# Fitting an antibody to a helix-turn-helix protein

The target is a bacterial helix-turn-helix protein. Its site, a patch of helices and adjoining loops, is met by an antibody Fv.

Target sequence: MNNDLEILGDNIRIERAKRKLTQEQLAEMCGSMSGQHLGKIEKGEIDIRTTTLFAILRALDCDLKDLIDLRGEKNGKS

Starting antibody: VH: QVQLVQSGAEVKKPGASVKVSCKAFGYTFTQHLIHWVRQAPGQGLEWVGWILPNKGITRYAQKFQGRVTMTRDTSISTAYMELSRLRSDDTAVYYCARTDWDGDDLSISWGQGTMVTVSS VL: DIQMTQSPSSVSASVGDRVTIACQASQYILDNLNWYQQRPGKAPQLLIYAASNLASGVPSRFSGSGSGTDFTLTINSLQPEDFATYYCQQLYILPRTFGGGTKLEIK

Computed backbone of the complex, before any changes:
């Protein structure tokens, strides 16, 4: 189980939920991605391509650091 | 069973505005993007923008930014595209289209098109 | 903006022929490419999405291939209903630009 993919996926889900978007809506905003495929990404089940990550960032209008911080910076207060 | 029905043809003078409607049937209107695409006579397709109806979120092609406004009325499942400060090169058929993923299958439903003629 | 260049701009062919239409993106788009068919006086119809997947109801004589910047649409054994204009469209970034179109005419 790749913890980095799970962290990325969960943060994508959180940022989508903040915007009150369904998985299908976000996927449609990304382009050639199904809602089912996005669901697997959010569960950390897919090792996504960098270009897919960029599409998600553009659709959510957020920065990469909003989705993952690999240098050990805290996920807020925990 | 999905159907998009657009408003009728329009003739406008330069400098005027036009508002094209797109009424949706046969699906949950707020769930999917509505795209607007235009086609000048004898020319190719040009993407204008999209609207996400549940939140009213829009994105426009830069060349239309400041002249185009996309809105919707969710109570009557209708999307609108308004183009202002019309000029002769805005003469085109304007299509609305809805995208939908059903599992891994993409489908797109198109309106019949609305001819907008801008004549001096 | 990503420019989409289609070639040829038109092609004449006979029923039964095999036709290949090219589409090139000005930058890398992975597989974020759709193909559309447009018959005269009609709205476009989706043929292929994500470069190579056939849309529902599209005959298997249509196929798409390519990744990155270079893409092709192939029509095997042309039928009378295939004489139309074909467009590619990139979906990687906004605006979701179309190619200039390829008109397929009966010889």
């Amino acid at each position: 189980m790749n913890n980095d993919l799970e962290i990325l996926g969960d943060n994508i889900r959180i940022e989508r939920a903040k915007r009150k978007l369904t998985q299908e809506q976000l996927a449609e905003m990304c382009g050639s991605m199904s809602g089912q495929h996005l669901g697997k990404i959010e569960k950390g089940e897919i090792d996504i391509r960098t270009t897919t990550l960029f599409a998600i960032l553009r659709a959510l209008d957020c920065d990469l650091k909003d989705l993952i911080d690999l240098r050990g910076e805290k996920n807020g207060k925990s | 069973q999905v159907q998009l029905v657009q408003s009728g043809a329009e003739v406008k003078k330069p400098g005027a505005s036009v508002k094209v409607s797109c009424k949706a049937f046969g699906y949950t209107f707020t769930q999917h993007l509505i795209h607007w695409v235009r086609q000048a006579p004898g020319q190719g397709l040009e993407w204008v923008g999209w609207i996400l109806p549940n939140k009213g979120i829009t994105r426009y092609a830069q060349k239309f930014q400041g002249r185009v406004t996309m809105t919707r009325d969710t109570s009557i499942s209708t999307a609108y595209m308004e183009l202002s400060r019309l000029r002769s090169d805005d003469t085109a058929v304007y299509y609305c289209a809805r995208t939908d993923w059903d599992g891994d299958d993409l489908s797109i439903s198109w309106g019949q098109g609305t001819m907008v003629t801008v004549s001096s | 903006d990503i420019q989409m260049t289609q070639s040829p701009s038109s092609v004449s062919a006979s029923v039964g022929d095999r036709v290949t239409i090219a589409c090139q993106a000005s930058q890398y788009i992975l597989d974020n490419l759709n193909w559309y068919q447009q018959r005269p006086g009609k709205a476009p119809q989706l043929l292929i999405y994500a470069a190579s997947n056939l849309a529902s109801g599209v005959p298997s004589r249509f196929s798409g291939s390519g990744s990155g910047t270079d893409f092709t649409l192939t029509i095997n054994s042309l039928q009378p209903e295939d004489f139309a204009t074909y467009y590619c469209q990139q979906l990687y970034i906004l605006p979701r630009t179309f190619g200039g179109g390829t008109k397929l005419e009966i010889k």

All structures and effects on binding here come from prediction, not from laboratory measurement. Numbering runs sequentially along each chain, without an antibody numbering scheme. Each mutant is built on and compared with the template, the best design so far.

## 1. Heavy-chain Q31D and light-chain Y92L

Q: Heavy-chain Q31 hydrogen-bonds to target T22 and Q25, and light-chain Y92 rests against target T51. What do Q31D/Y92L do to binding?

A: They are predicted to impair it. No reliable pose emerges, so contacts cannot explain the loss.

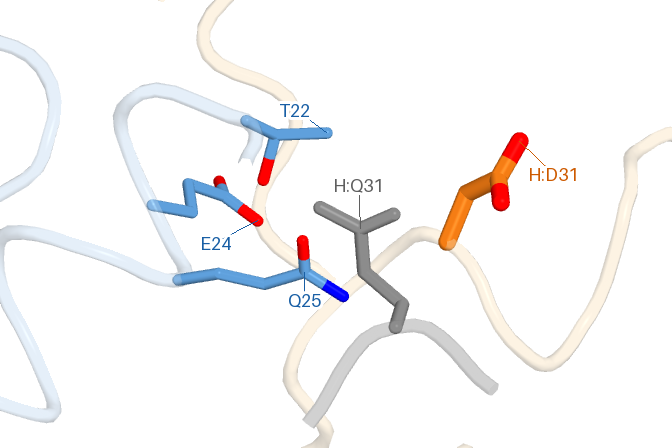
Heavy-chain Q31D, old side chain gray and new orange, with target T22, E24 and Q25 in blue. Only one of the repeated predictions is pictured each time, with dashes for its possible hydrogen bonds; the text follows the consensus of the predictions, so the two can differ.

## 2. Heavy-chain T30H/L33I

Q: The heavy-chain T30 backbone bonds to target Q25, while heavy-chain L33 touches target E28 and M29. Should T30H/L33I strengthen or weaken binding?

A: Weaken it, by prediction. The pose is uncertain, and neither substitution can be blamed alone.

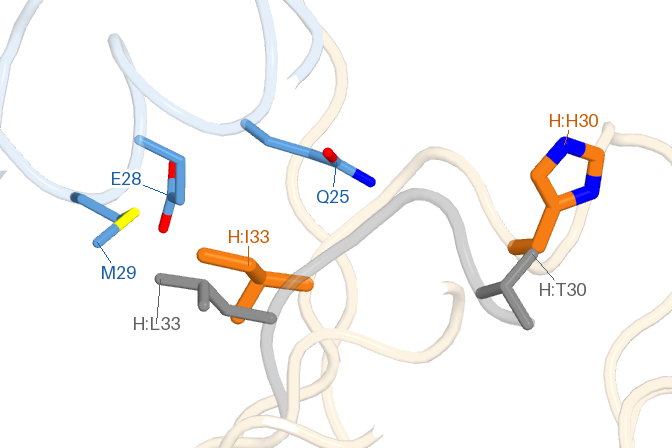
Heavy-chain T30H/L33I with target Q25, E28 and M29.

## 3. Heavy-chain L33R and light-chain I93T

Q: Heavy-chain L33 lies against target E28 and M29, and light-chain I93 against target R58. Does L33R/I93T strengthen binding?

A: No, predicted binding is far weaker. Making two hydrophobic contact residues polar may cost packing, but no dependable pose confirms this.

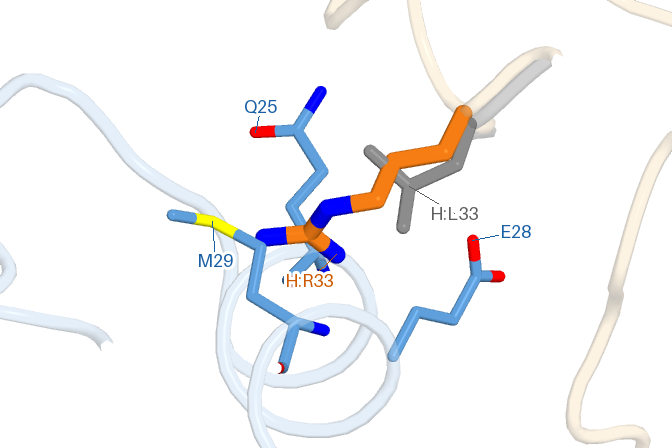
Heavy-chain L33R, laid onto the template's pose, with target Q25, E28 and M29.

## 4. Heavy-chain Q31H and light-chain Y28N

Q: Heavy-chain Q31 bonds to target T22 and Q25, and light-chain Y28 touches target T51. Does Q31H/Y28N impair binding?

A: Yes, computed binding falls, with the placement too uncertain to show why. The starting design remains the template.

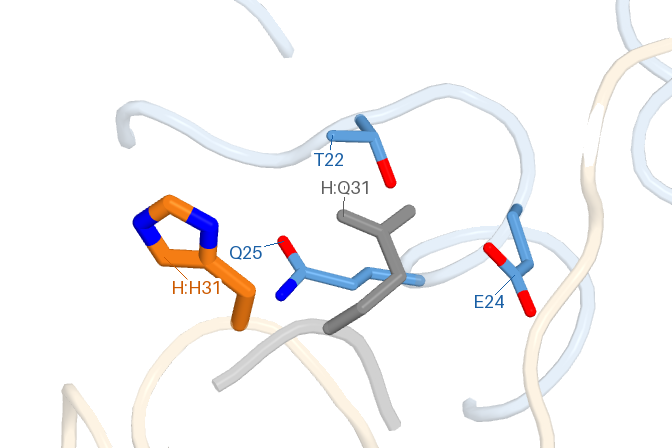
Heavy-chain Q31H with target T22, E24 and Q25.

## 5. Heavy-chain L33F

Q: Heavy-chain L33, in CDR-H1, contacts target E28 and M29. Does L33F improve the fit?

A: Yes, predicted binding improves greatly, and this becomes the template. The ring spans target Q25, E28 and M29. Heavy-chain H35 replaces heavy-chain H32 in bonding to target E28, and heavy-chain K55 reaches target K20. A broad, flat side chain probably covers this helix better than leucine does.

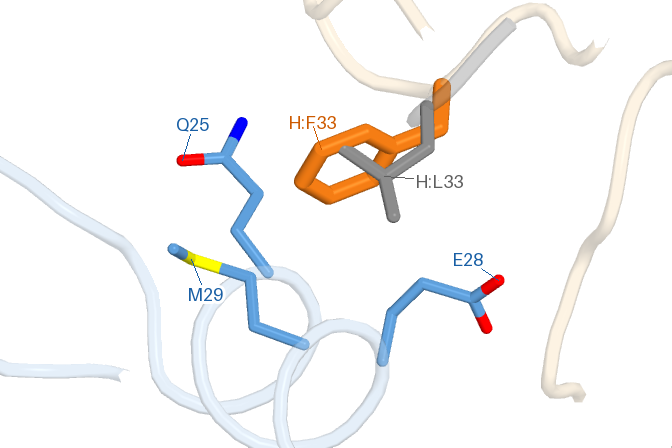
Heavy-chain L33F with target Q25, E28 and M29.

## 6. Heavy-chain G56D/D100G

Q: Neither heavy-chain G56, in CDR-H2, nor heavy-chain D100, in CDR-H3, holds a steady target contact. Would G56D/D100G tighten or loosen the grip?

A: Tighten it, as modelled, and both carry forward. The new aspartate makes no lasting contact, and the glycine grazes target E24. Heavy-chain W101 gains packing there, though some contacts elsewhere disappear. Removing a negative charge near target E24 and E28 may help, but neither substitution is tested alone.

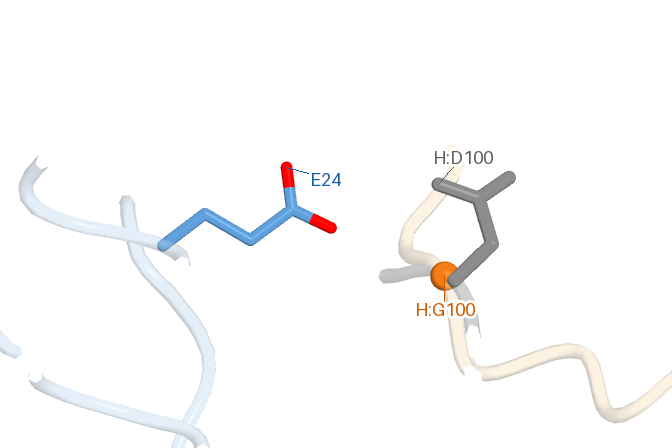
Heavy-chain D100G with target E24.

## 7. Light-chain I93D/R96N

Q: In CDR-L3, light-chain I93 touches target R58, and light-chain R96 bonds to the target E28 backbone. How does binding fare with I93D/R96N?

A: Far worse, by prediction. The aspartate forms a salt bridge with target R58, but the asparagine finds no steady partner. Losing a long, positive side chain near target E28 plausibly outweighs the new bridge.

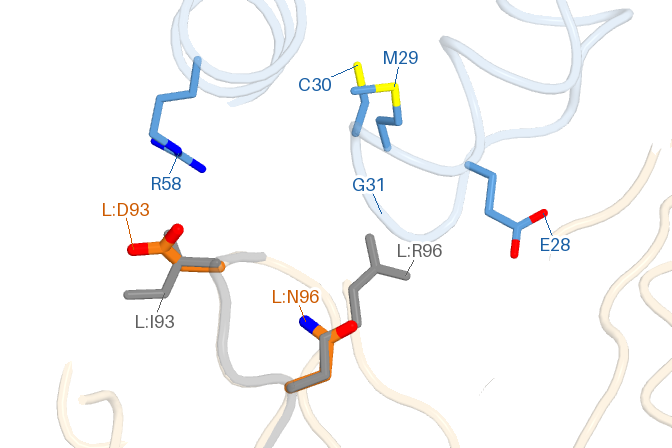
Light-chain I93D/R96N with target E28, M29, C30, G31 and R58.

## 8. Heavy-chain F33Y

Q: Heavy-chain F33 covers target Q25, E28 and M29. Is F33Y predicted to strengthen or weaken binding?

A: It is predicted to weaken it greatly. Tyrosine bonds to the target Q25 backbone but loses target M29. Accommodating the hydroxyl probably displaces the ring from its favored packing.

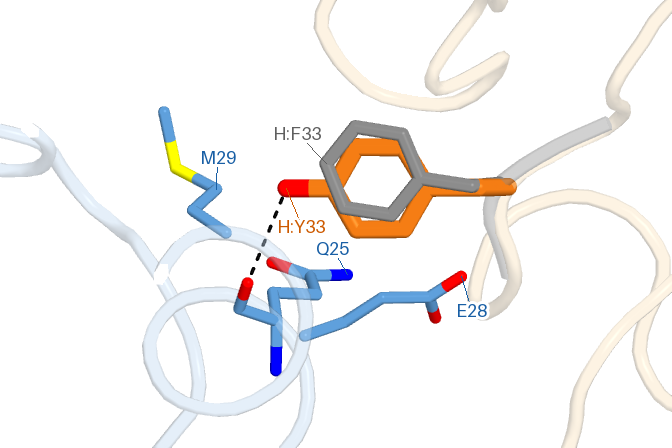
Heavy-chain F33Y with target Q25, E28 and M29.

## 9. Light-chain L91W/I93L

Q: Light-chain L91 sits against target G31, and light-chain I93 against target R58. Does L91W/I93L strengthen binding?

A: No, computed binding drops sharply. Tryptophan may crowd the target loop, but with two substitutions and no trustworthy pose, that is conjecture.

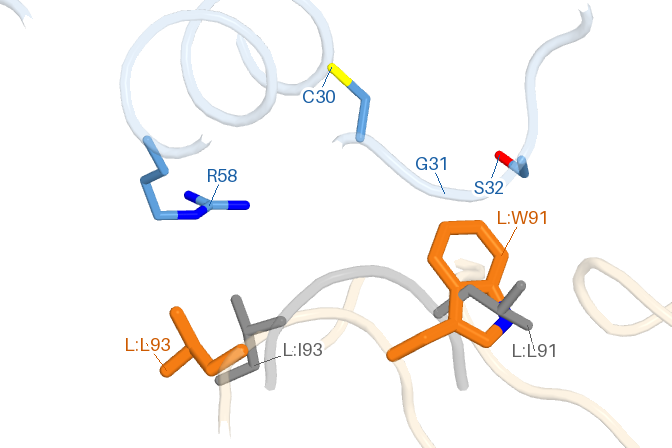
Light-chain L91W/I93L with target C30, G31, S32 and R58.

## 10. Heavy-chain W101P and light-chain L30D

Q: Heavy-chain W101 contacts target E24, M33 and S34, and light-chain L30 touches target R49 and T51. Does W101P/L30D impair binding?

A: Yes, predicted binding suffers. The aspartate gains a salt bridge to target R49 and hydrogen bonds to target T51 and T52, but proline keeps only the packing against target E24. Losing tryptophan's broad surface and backbone bond may outweigh those gains.

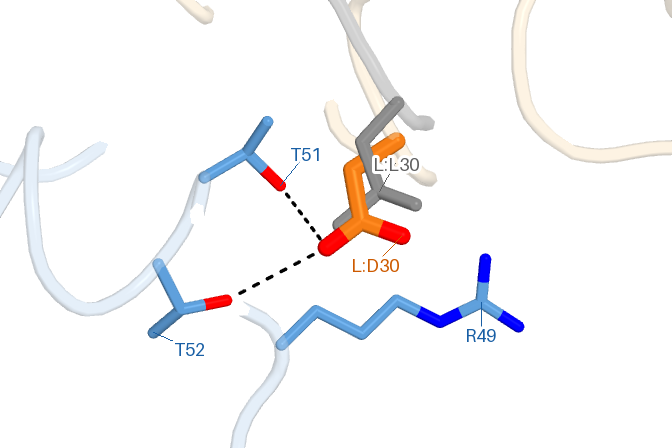
Light-chain L30D with target R49, T51 and T52.

## 11. Heavy-chain K55L and light-chain Y92L

Q: Heavy-chain K55 touches target K20, while light-chain Y92 touches target T51 and bonds to target R58. Does K55L/Y92L improve complementarity?

A: Yes, modelled binding improves, and both join the template. Heavy-chain L55 meets target K20 and L21, while light-chain L92 keeps only target T51. Replacing a lysine beside another lysine may relieve repulsion and add nonpolar contact, though the credit cannot be divided.

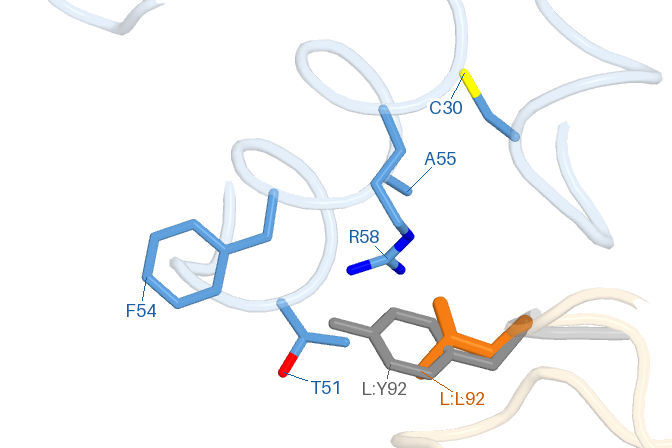
Light-chain Y92L with target C30, T51, F54, A55 and R58.

## 12. Heavy-chain F33A and light-chain R96Y

Q: Heavy-chain F33 spans target Q25, E28 and M29, and light-chain R96 bonds to the target E28 backbone. Would F33A/R96Y tighten or loosen the grip?

A: The predicted grip loosens greatly, and the pose is unresolved. Removing two supports around target E28 is a plausible cause.

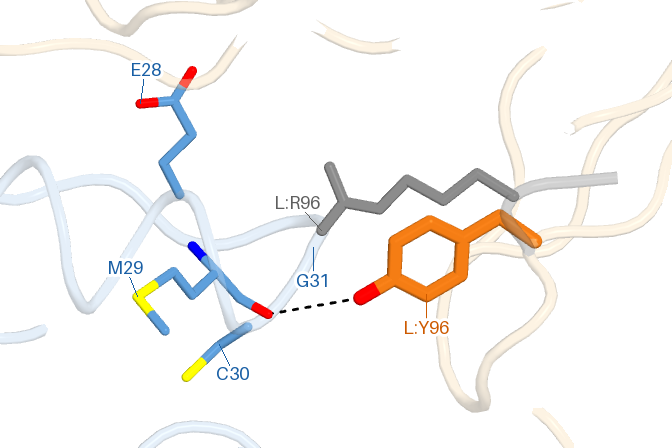
Light-chain R96Y with target E28, M29, C30 and G31.

## 13. Light-chain A50T

Q: Light-chain A50, in CDR-L2, just brushes target S32. What does A50T do to binding?

A: Little, by prediction, so the template stays. Threonine packs against and hydrogen-bonds to target S32, perhaps only repaying the cost of displacing water.

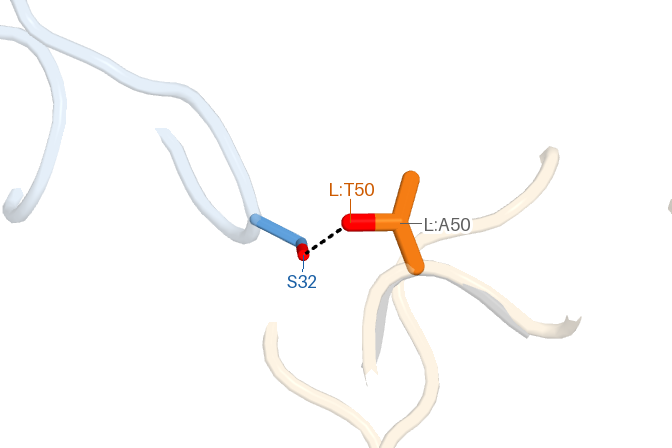
Light-chain A50T with target S32.

## 14. Heavy-chain L52S

Q: Heavy-chain L52, in CDR-H2, leans on target Q25. Should L52S strengthen or weaken binding?

A: It is expected to weaken it greatly. Serine loses the contact, and heavy-chain Q31 loses its bond to target Q25, although heavy-chain N54 gains one. Nonpolar bulk here seems to brace the surrounding interface.

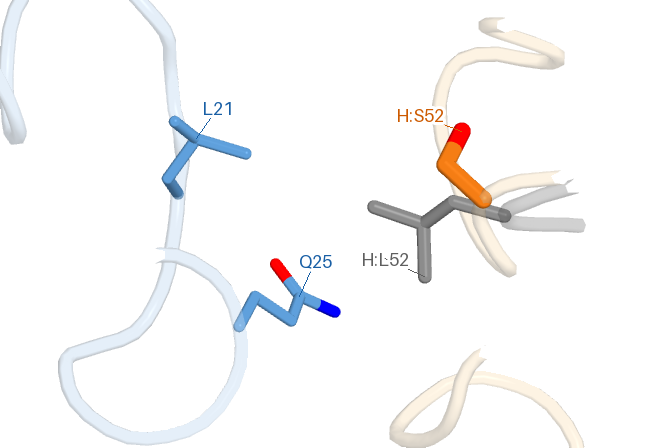
Heavy-chain L52S with target L21 and Q25.

## 15. Heavy-chain F33L and light-chain Y28M

Q: Heavy-chain F33 covers target Q25, E28 and M29, and light-chain Y28 now bonds to target R49. Does F33L/Y28M strengthen binding?

A: No, modelled binding is far weaker. Leucine misses target Q25, heavy-chain H35 releases target E28, and methionine has no stable contact. Mutant 5 suggests that losing the ring explains much of this.

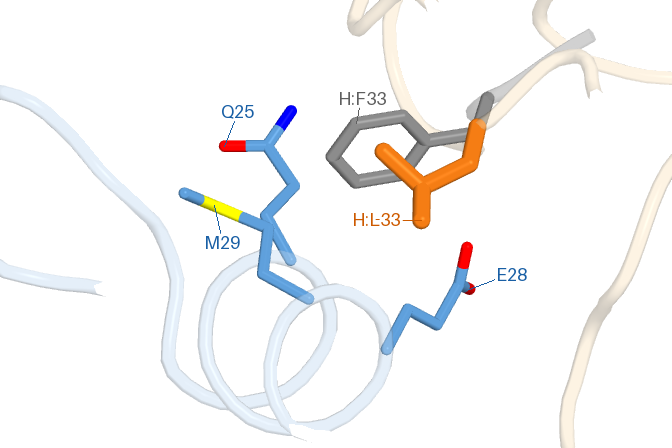
Heavy-chain F33L with target Q25, E28 and M29.

## 16. Light-chain L33P/L91Y

Q: Light-chain L33 grazes target S32, and light-chain L91 rests on target G31. Does L33P/L91Y impair binding?

A: Yes, severely, as computed. Tyrosine adds contacts with target E28 and S32, but proline holds none, and light-chain L92 leaves target T51. Proline may distort CDR-L1, or the larger ring may crowd the target loop.

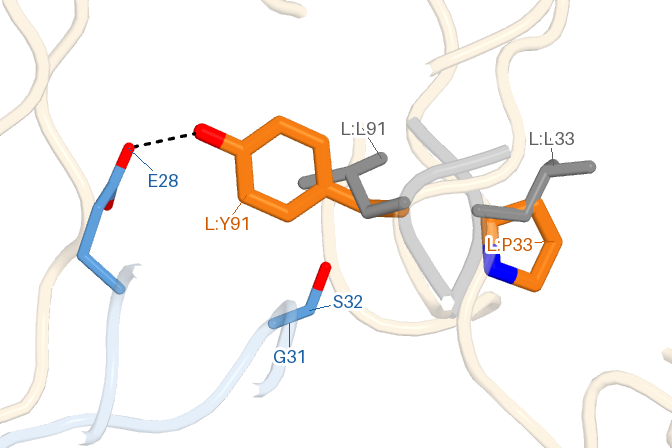
Light-chain L33P/L91Y with target E28, G31 and S32.

## 17. Heavy-chain W50Y

Q: Heavy-chain W50, in CDR-H2, presses against target M29. Does W50Y improve the fit?

A: No, predicted binding is about unchanged, and tryptophan stays. Tyrosine only skims target M29, while heavy-chain H32 gains a bond to target E24. A smaller aromatic apparently suffices.

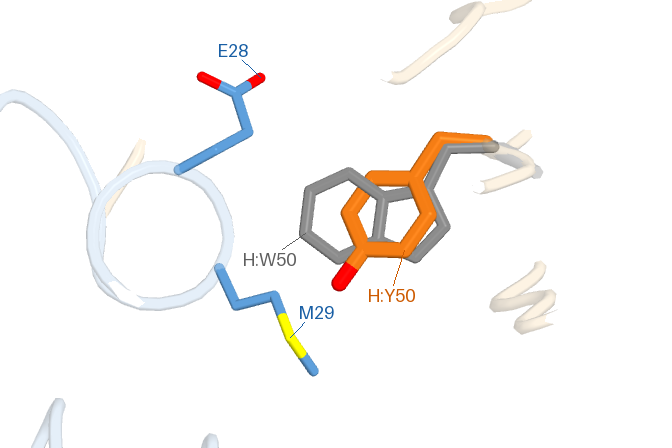
Heavy-chain W50Y with target E28 and M29.

## 18. Heavy-chain Q31D

Q: Heavy-chain Q31 bonds to target Q25 through its own backbone. Would Q31D tighten or loosen the grip?

A: Neither, by prediction, so the template stands. Aspartate keeps the bond, probably because a backbone contact depends little on the side chain.

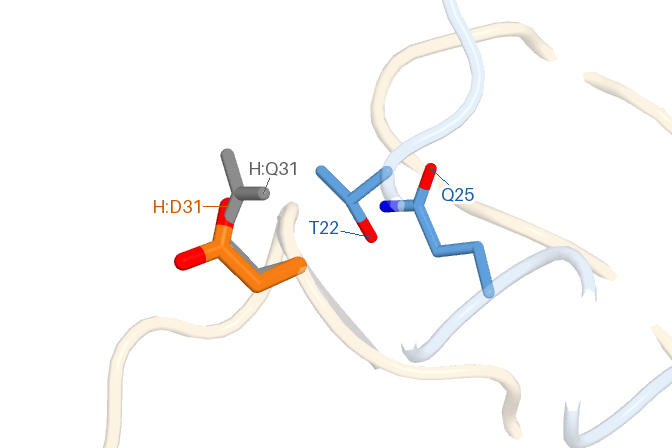
Heavy-chain Q31D with target T22 and Q25.

## What this target wants

The best design is mutant 11, carrying heavy-chain L33F/K55L/G56D/D100G and light-chain Y92L. It is predicted to bind far better than the start, with a confidently modelled interface.

Final antibody: VH: QVQLVQSGAEVKKPGASVKVSCKAFGYTFTQHFIHWVRQAPGQGLEWVGWILPNLDITRYAQKFQGRVTMTRDTSISTAYMELSRLRSDDTAVYYCARTGWDGDDLSISWGQGTMVTVSS VL: DIQMTQSPSSVSASVGDRVTIACQASQYILDNLNWYQQRPGKAPQLLIYAASNLASGVPSRFSGSGSGTDFTLTINSLQPEDFATYYCQQLLILPRTFGGGTKLEIK

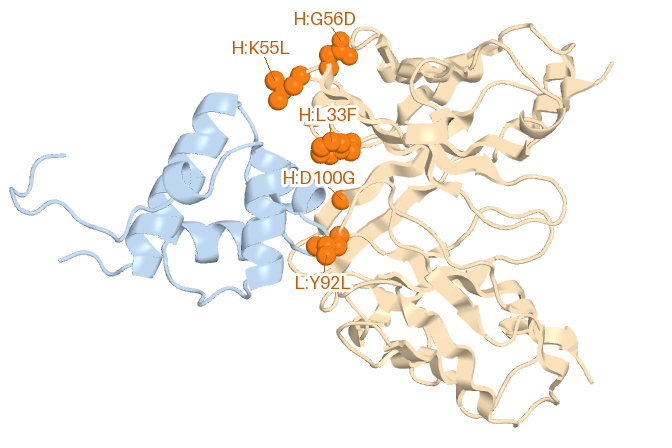
The final complex, target pale blue and antibody pale orange, with side chains that differ from the start as orange spheres.

The predictions chiefly favor nonpolar packing against the target helix bearing Q25, E28 and M29. Single substitutions make the clearest case: heavy-chain position 33 prefers phenylalanine to leucine or tyrosine, and heavy-chain position 52 prefers leucine to serine. Heavy-chain H35 adds a hydrogen bond to target E28.

Paired substitutions give less certain support to keeping heavy-chain W101 for its broad ring, light-chain R96 for its reach and charge, and light-chain L91 for its modest size beside target G31. They also favor uncharged residues at heavy-chain positions 55 and 100, near target K20 and E24 respectively. Heavy-chain Q31D, heavy-chain W50Y and light-chain A50T are each tolerated in the final design.

The trade to avoid is giving up established contacts for new polar ones. Several mutants gain hydrogen bonds or salt bridges and still lose predicted affinity.